A minibinder against a DUF4440 domain-containing protein

The starting design is a helical minibinder of 93 residues that rests its second and third helices against a DUF4440 domain-containing protein from unclassified Acidobacteriota. All the structures and binding effects described here are computed, not measured.

Target sequence: MIPTRRSFPTVRRLAACLVAAGLAACSSRPSETEPPAAATHGASAADLAAIGRIHQEYVAAHNASDADRLMALWTDDAVLMPMDEPAIVGRQAIKEHYEEFFDQNPSEITLEPVETRVAGDWAFERIQVTVTLPGGKQENRHADVKYLWILQRQADGSWKIARAIYNLDGNIDDEEGVSA

Starting design: MLRLFGLDDTEELERRLERYLPGARPILERQIRIIYFLAGPDISPAEFRARLRPFMERRYGSPFARFPDLSPEDADRLIADFVAAFRAYLRRR

Computed backbone of the complex, before any changes:
């Protein structure tokens, strides 16, 4: 009898990193002065529009499973901090993370920015993401994930994602009553 | 080698897991739910373990390094038994 040790896969980071499917947004923009956050001008309309385009491009790249397109939104030294795992440091490592996720988990996300604040060449956002996977012969499966993004204005005035952290809003199967 | 898994209930299994991976139960329960969410309910035990092992290695390091009194095989068995018990709990709900 041959042991079934066949599926000792080479897949790294796959299951743990992937409920959130990666997040993070950034755009690059040349800018040398923004009002301080303490002034009542947190974000210019142009900055908010540029950051909004990052949201749209992030969703489009994710839903196309396009890791190269997604990585264009990140700084070279970006850091992704998945729930329950060590940080993933650098754009190349983050790309490998998304390639593994997309290979195994076709999914769609929606992204709702909840709060955006700009302070000089930095911004932060609270973001609500819903991840949807096909349910096969039943309804689709959903997970709600909250994110914090830190975005950095680039020398050319564009914005990019410098830091991203996420965790789940609740237990994935809470709707079925895991407890009692 | 110790036959670790003559356990009669999940409480004993949890105590053994806590001995080797303090505080791991809630983290593993979340990861187990994530794997089922991502892969679907029909995932085989072998494929489940293949998805869980990289997470364990990233979070806790090599099982042998974290379980100095257990062989890698016995460490894998402890984790597999915890997963099976938690999966049975989830199916009853």
């Amino acid at each position: 009898m041959i042991p079934t040790r066949r599926s000792f896969p080479t897949v790294r980071r796959l299951a743990a990193c992937l409920v959130a499917a990666g997040l993070a947004a950034c755009s690059s923009r040349p800018s040398e002065t923004e009002p301080p956050a303490a002034a009542t001008h947190g974000a210019s309309a142009a900055d908010l529009a540029a950051i909004g385009r990052i949201h749209q491009e992030y969703v489009a790249a994710h839903n196309a499973s396009d890791a190269d397109r997604l990585m264009a939104l990140w700084t070279d030294d970006a850091v992704l901090m998945p729930m329950d795992e060590p940080a993933i440091v650098g754009r190349q490592a983050i790309k490998e993370h998304y390639e593994e996720f997309f290979d195994q988990n076709p999914s769609e996300i929606t992204l709702e920015p909840v709060e955006t604040r700009v302070a000089g060449d930095w911004a932060f956002e609270r973001i609500q993401v819903t991840v949807t996977l096909p349910g096969g012969k039943q309804e689709n499966r959903h997970a709600d994930v909250k994110y914090l993004w830190i975005l950095q204005r680039q020398a050319d005035g564009s914005w990019k994602i410098a830091r991203a952290i996420y965790n789940l809003d609740g237990n994935i199967d809470d709707e079925e009553g895991v407890s009692a | 080698m110790l036959r670790l898994f003559g356990l009669d209930d999940t409480e004993e299994l949890e105590r053994r897991l806590e001995r080797y991976l303090p505080g791991a139960r809630p983290i593993l329960e979340r990861q187990i739910r994530i794997i089922y969410f991502l892969a679907g309910p029909d995932i085989s035990p072998a494929e489940f373990r293949a998805r869980l092992r990289p997470f364990m290695e990233r979070r806790y390091g090599s099982p042998f390094a974290r379980f100095p009194d257990l062989s890698p095989e016995d460490a894998d068995r402890l984790i597999a038994d915890f997963v099976a018990a938690f999966r049975a709990y989830l199916r009853r709900r």

Along binder helix 2, I27 and R30 meet the target loop at M83 and D84, and R33 forms a salt bridge with target D173. Binder I34, F37 and L38 cover a largely nonpolar surface that includes target L133, A143, L168 and I172. From helix 3, R51 hydrogen-bonds to target N105, F55 lies against target D84 and E85, and R58 pairs with E85. Each trial edits the best binder so far, called the reference.

Trial 1, R59W, gives a much poorer predicted binder. The arginine, on helix 3, only grazes target D84 and P86, yet the tryptophan variant cannot be placed reliably on the target. A flexible positive side chain probably suits this acidic loop better than a bulky ring does.

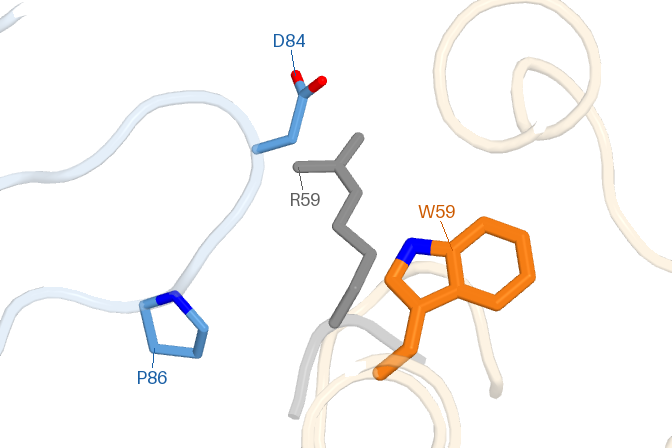
R59W beside target D84 and P86, with the old side chain gray, the new one orange and target residues blue. Only one of the repeated predictions is pictured each time, with dashes for its possible hydrogen bonds; the text follows the consensus of the predictions, so the two can differ.

Trial 2 makes L38F on helix 2, and the result is a better predicted binder that becomes the reference. Leucine touches target N105 and L133. Phenylalanine keeps both and also reaches F101 and V131, so the larger ring appears to fill this hydrophobic patch more completely. The binder shifts as well, and its R51 gains a hydrogen bond to the backbone of target Q104.

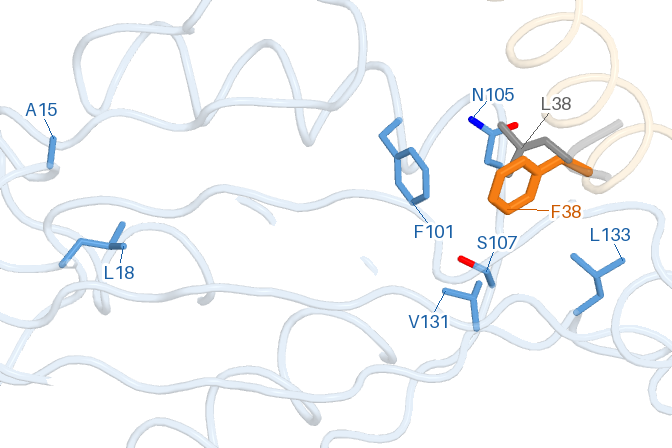
L38F among target residues including F101, N105, V131 and L133.

With F37M, trial 3 is a far poorer predicted binder. In the reference, F37 nestles among target V131, L133, R141, H142, A143 and I172 and makes a backbone hydrogen bond to R141. The variant has no dependable bound position. Methionine is hydrophobic too, which suggests that the site needs the broad, rigid shape of the ring.

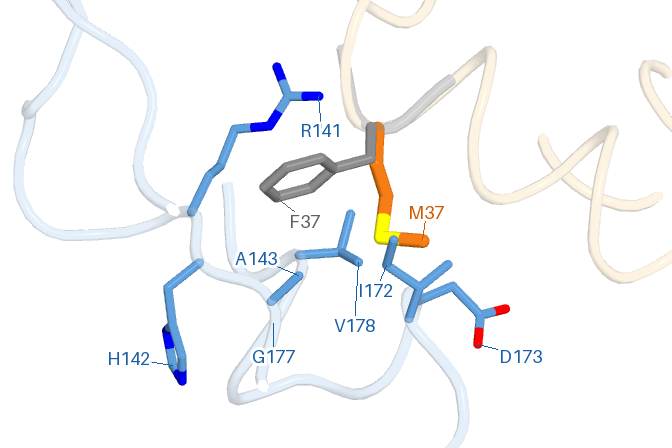
F37M laid onto the reference pose, near target R141, H142, A143 and I172.

Trial 4, I34M, is an equally good predicted binder, and the reference stays. This helix 2 side chain trades contact with target L168 for contact with I172, apparently an even exchange of nonpolar partners.

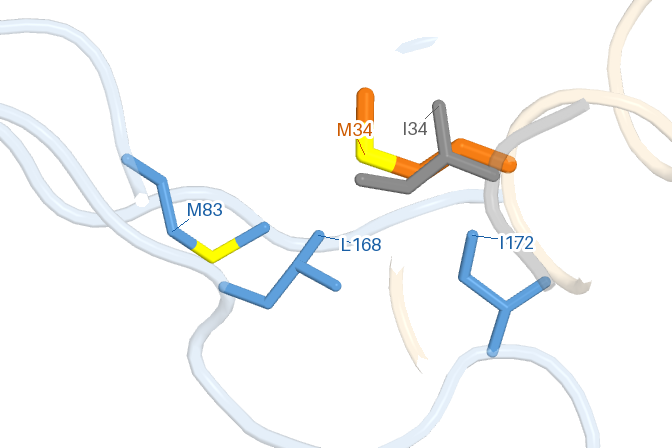
I34M with target M83, L168 and I172.

In trial 5, F37V produces a much poorer predicted binder. No convincing pose replaces the one built around the phenylalanine. Valine is short and branched, and presumably cannot span the surface from target L133 to I172 as the ring does.

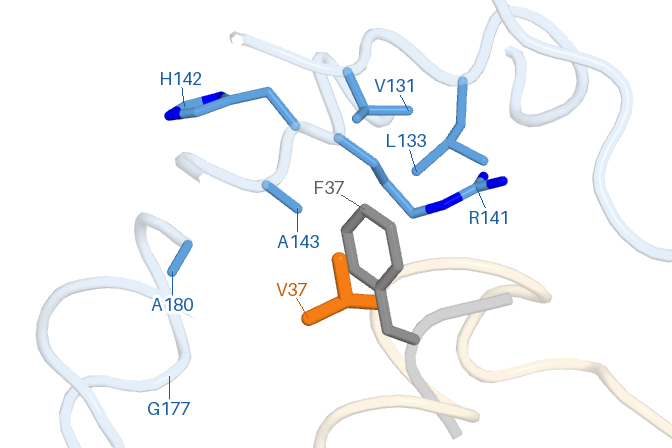
F37V with target residues including V131, L133, R141, H142 and A143.

Trial 6 combines R33K and R77D and is neither a better nor a poorer predicted binder, so neither edit is kept. On helix 2, R33 lies against target I172 and forms a salt bridge with D173, whereas lysine only brushes I172. Binder position 77, on helix 4, has no lasting target contact in either form. The salt bridge seems dispensable, at least in this pairing.

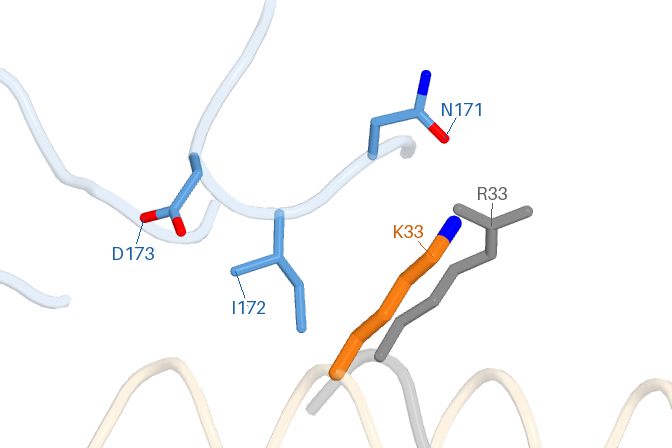
R33K next to target N171, I172 and D173.

R51N and R58D together make trial 7 a far poorer predicted binder. In the reference, R51 hydrogen-bonds to target N105 and the Q104 backbone, while R58 forms salt bridges with target E85 and E100. The variant cannot be positioned with confidence. Asparagine may be too short, and aspartate would face like charges, but the two effects cannot be separated.

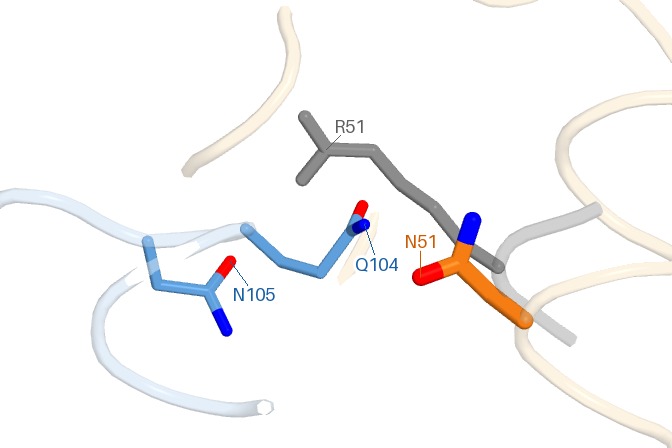
R51N laid onto the reference pose, beside target Q104 and N105.

Trial 8, with I32V and R87F, is a better predicted binder, and both edits join F38 in the reference. Position 32 on helix 2 and position 87 on helix 4 make no consistent contact with the target before or after. The contacts do not explain the gain, and neither edit can be credited alone.

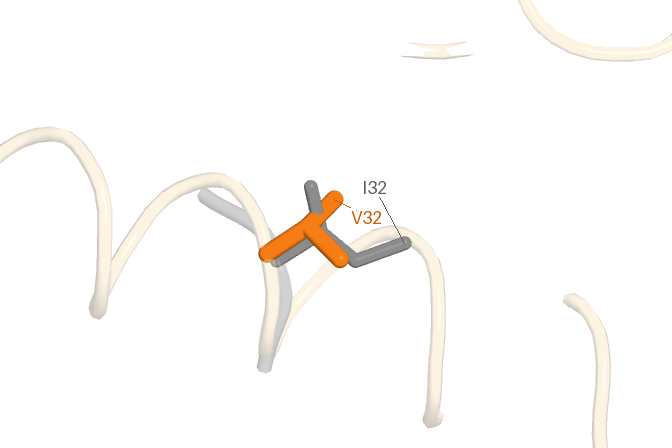
I32V, with no target residue close enough to be drawn.

Trial 9 introduces I27T and G40S, giving a comparable predicted binder that is not carried forward. Threonine rests on target D84 as isoleucine does, so this helix 2 position seems to tolerate some polarity. In the loop after that helix, residue 40 swaps a glancing contact with target R141 for one with K137.

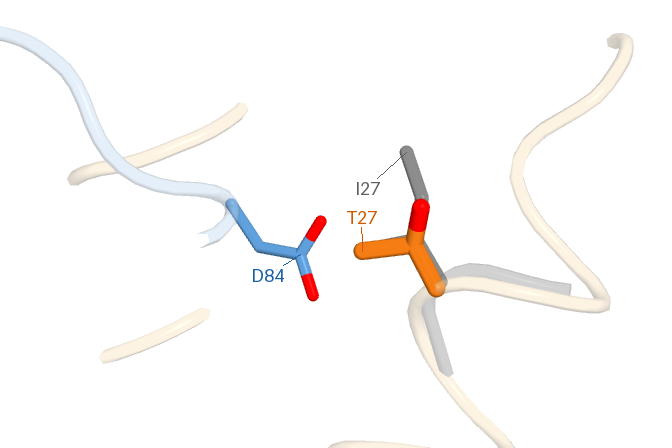
I27T against target D84.

After I34V in trial 10, the design is about as good a predicted binder as the reference, which stands. Valine touches target I172 in place of L168, and binder R30 picks up the contact with L168. Taken with the methionine result, this suggests that position 34 accepts nonpolar side chains of several shapes.

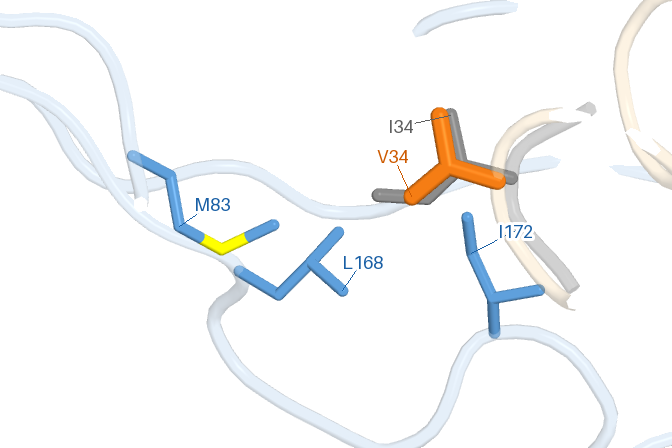
I34V with target M83, L168 and I172.

Trial 11, S62A, is a similar predicted binder and is not adopted. Neither side chain at this loop position engages the target steadily. Elsewhere, binder R93 gains a salt bridge with target E176, and binder F38 loses the contact it has with target S107 in the reference. These changes may offset each other.

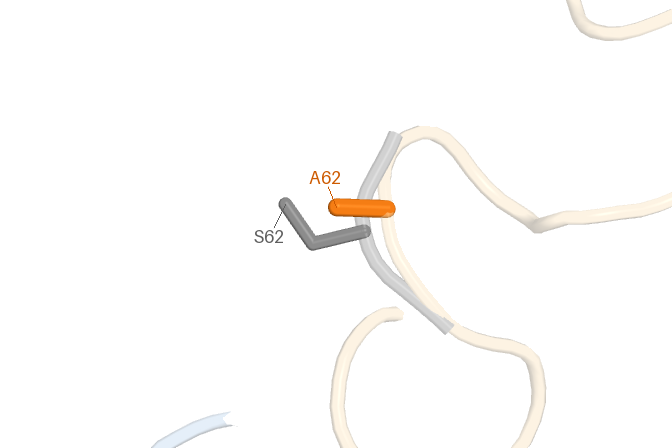
S62A with the old binder laid onto the new pose and no target residue near enough to draw.

Trial 12 pairs F38S with R51N and yields a much poorer predicted binder. The reference sets F38 against target F101, N105, S107 and V131, with R51 bonded to the Q104 backbone nearby. The variant finds no reliable pose. A small polar serine and a shortened residue 51 would plausibly loosen the same part of the interface, though their shares are unknown.

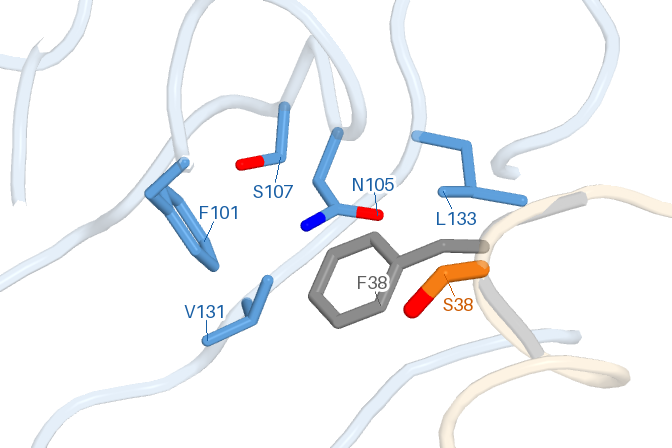
F38S laid onto the reference pose, among target F101, N105, S107, V131 and L133.

Y36F and R58N, in trial 13, give a poorer predicted binder. On helix 2, residue 36 goes from a backbone hydrogen bond with target R141 to a faint touch. Residue 58 loses its salt bridges to target E85 and E100 and, in a shifted pose, meets target L14. Binder R59 settles against target D84, but F38 leaves target S107 and R51 loses its bond to Q104. The lost charge pairing is a plausible cause, although Y36F may contribute.

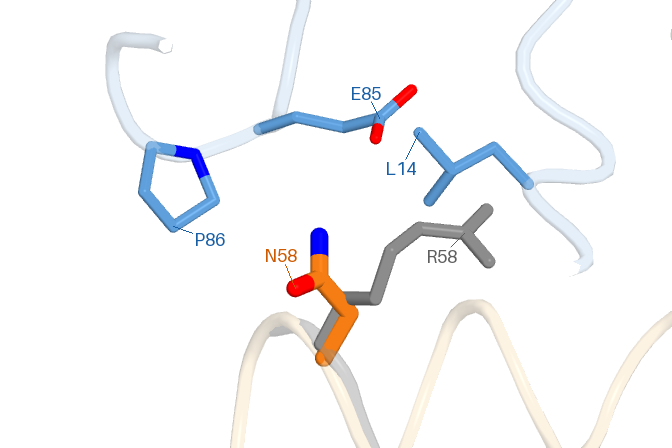
R58N with the old binder laid onto the new pose, showing target L14, E85 and P86.

Trial 14 makes F38L and R51H, and the design is a far poorer predicted binder. It gives up the ring against target F101 and the arginine that reaches the Q104 backbone, and its placement becomes uncertain. The starting design holds a pose with L38, which casts suspicion on the shorter histidine, but that edit is not tested alone.

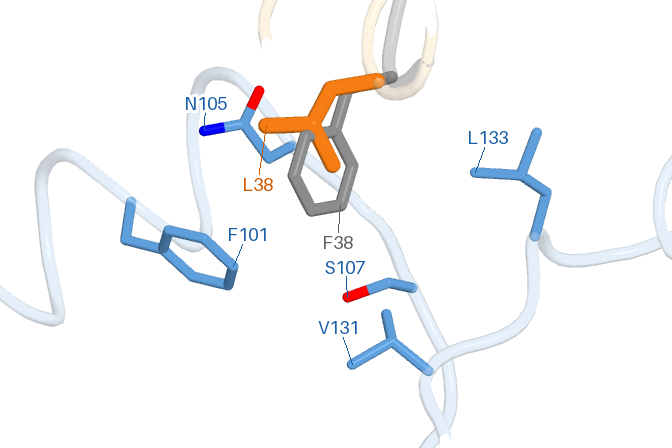
F38L laid onto the reference pose, among target F101, N105, S107, V131 and L133.

A much poorer predicted binder also comes from R51S and R58N in trial 15. Short neutral side chains replace the arginines that reach target Q104, E85 and E100, and no trustworthy pose remains. R58N does less harm when paired with Y36F, hinting that the loss of R51 adds to the damage.

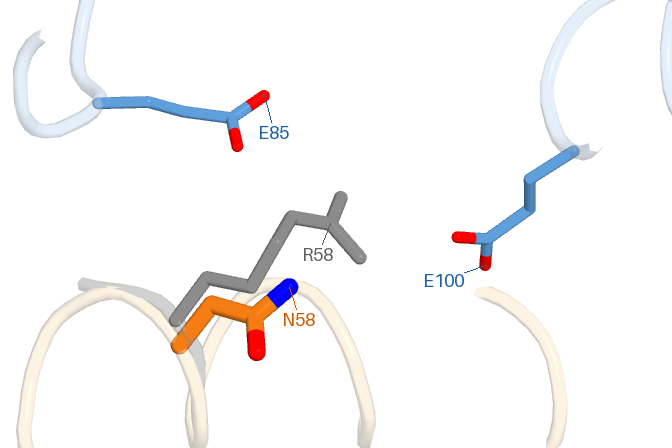
R58N laid onto the reference pose, near target E85 and E100.

Trial 16 brings E47A and P63G and is a better predicted binder, so both enter the reference. Neither position 47 on helix 3 nor loop position 63 keeps a contact with the target in either design. An indirect effect on helix stability, net charge or loop freedom is possible, but the contacts offer no explanation.

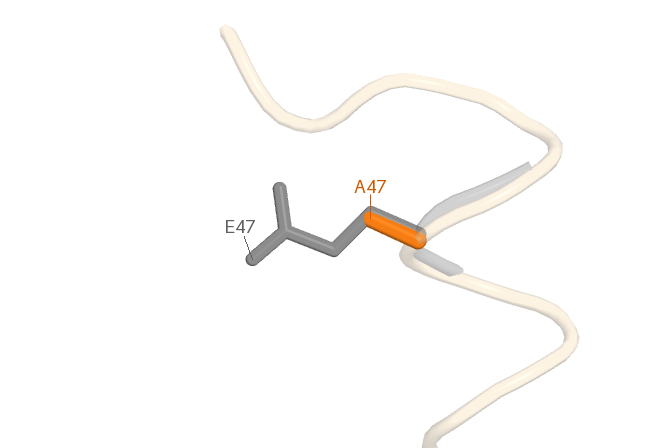
E47A, with no target residue close enough to be drawn.

In trial 17, R30L and F37L make a far poorer predicted binder. In the reference, R30 forms a salt bridge with target D84, and F37 holds its broad patch, which now includes target V178. The variant has no well-defined position on the target. Leucine can supply neither a charge nor a flat ring. The result fits the other replacements of F37, though it leaves the importance of R30 open.

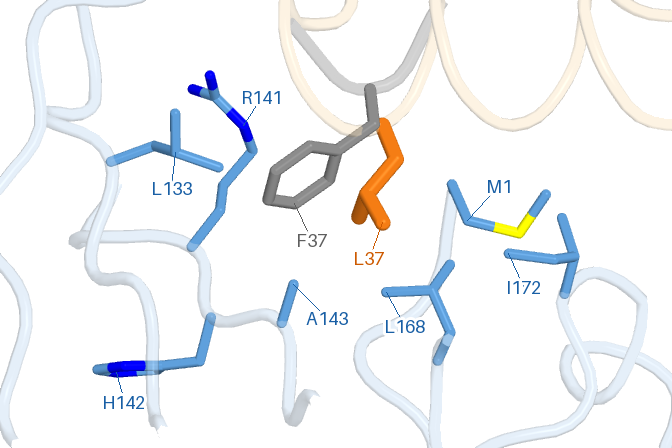
F37L with target residues including L133, R141, H142, A143 and I172.

The best design is the one from trial 16, carrying I32V, L38F, E47A, P63G and R87F. It is a much better predicted binder than the start, and its interface is modelled with confidence.

Final design: MLRLFGLDDTEELERRLERYLPGARPILERQVRIIYFFAGPDISPAAFRARLRPFMERRYGSGFARFPDLSPEDADRLIADFVAAFFAYLRRR

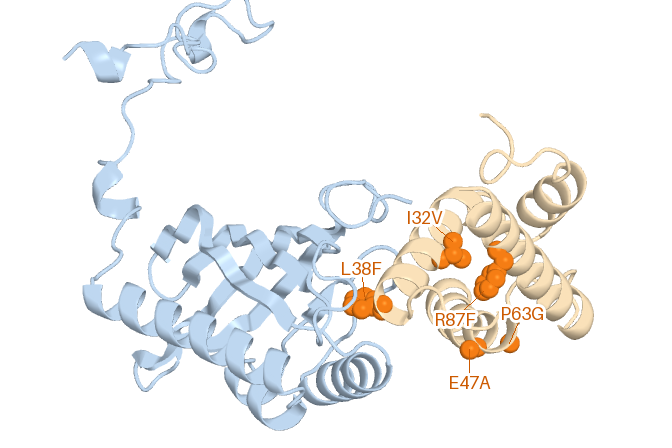
The whole final complex, with the target pale blue, the binder pale orange and the side chains that differ from the start as orange spheres.

Against this target, the predictions favor neighboring phenylalanines on binder helix 2, with F37 against target L133, R141 to A143 and I172, and F38 against target F101, N105 and V131. Single edits support both choices. They also favor long, positive side chains on helix 3, with R51 reaching target Q104 and N105, R58 pairing with E85, and R59 bonding to the D84 backbone in the final design. The evidence for R51 and R58 comes only from paired edits. Binder R30 and F55 meet the same acidic loop, but neither is tested alone.

There is more latitude at binder position 34, which accepts methionine or valine, and apparently at 27 and 33, which take threonine and lysine. Positions without steady target contacts can also improve predicted binding. What the predictions disfavor is a nonaromatic residue at 37, a smaller one at 38, tryptophan at 59, and shorter neutral or acidic side chains in place of the arginines at 51 and 58.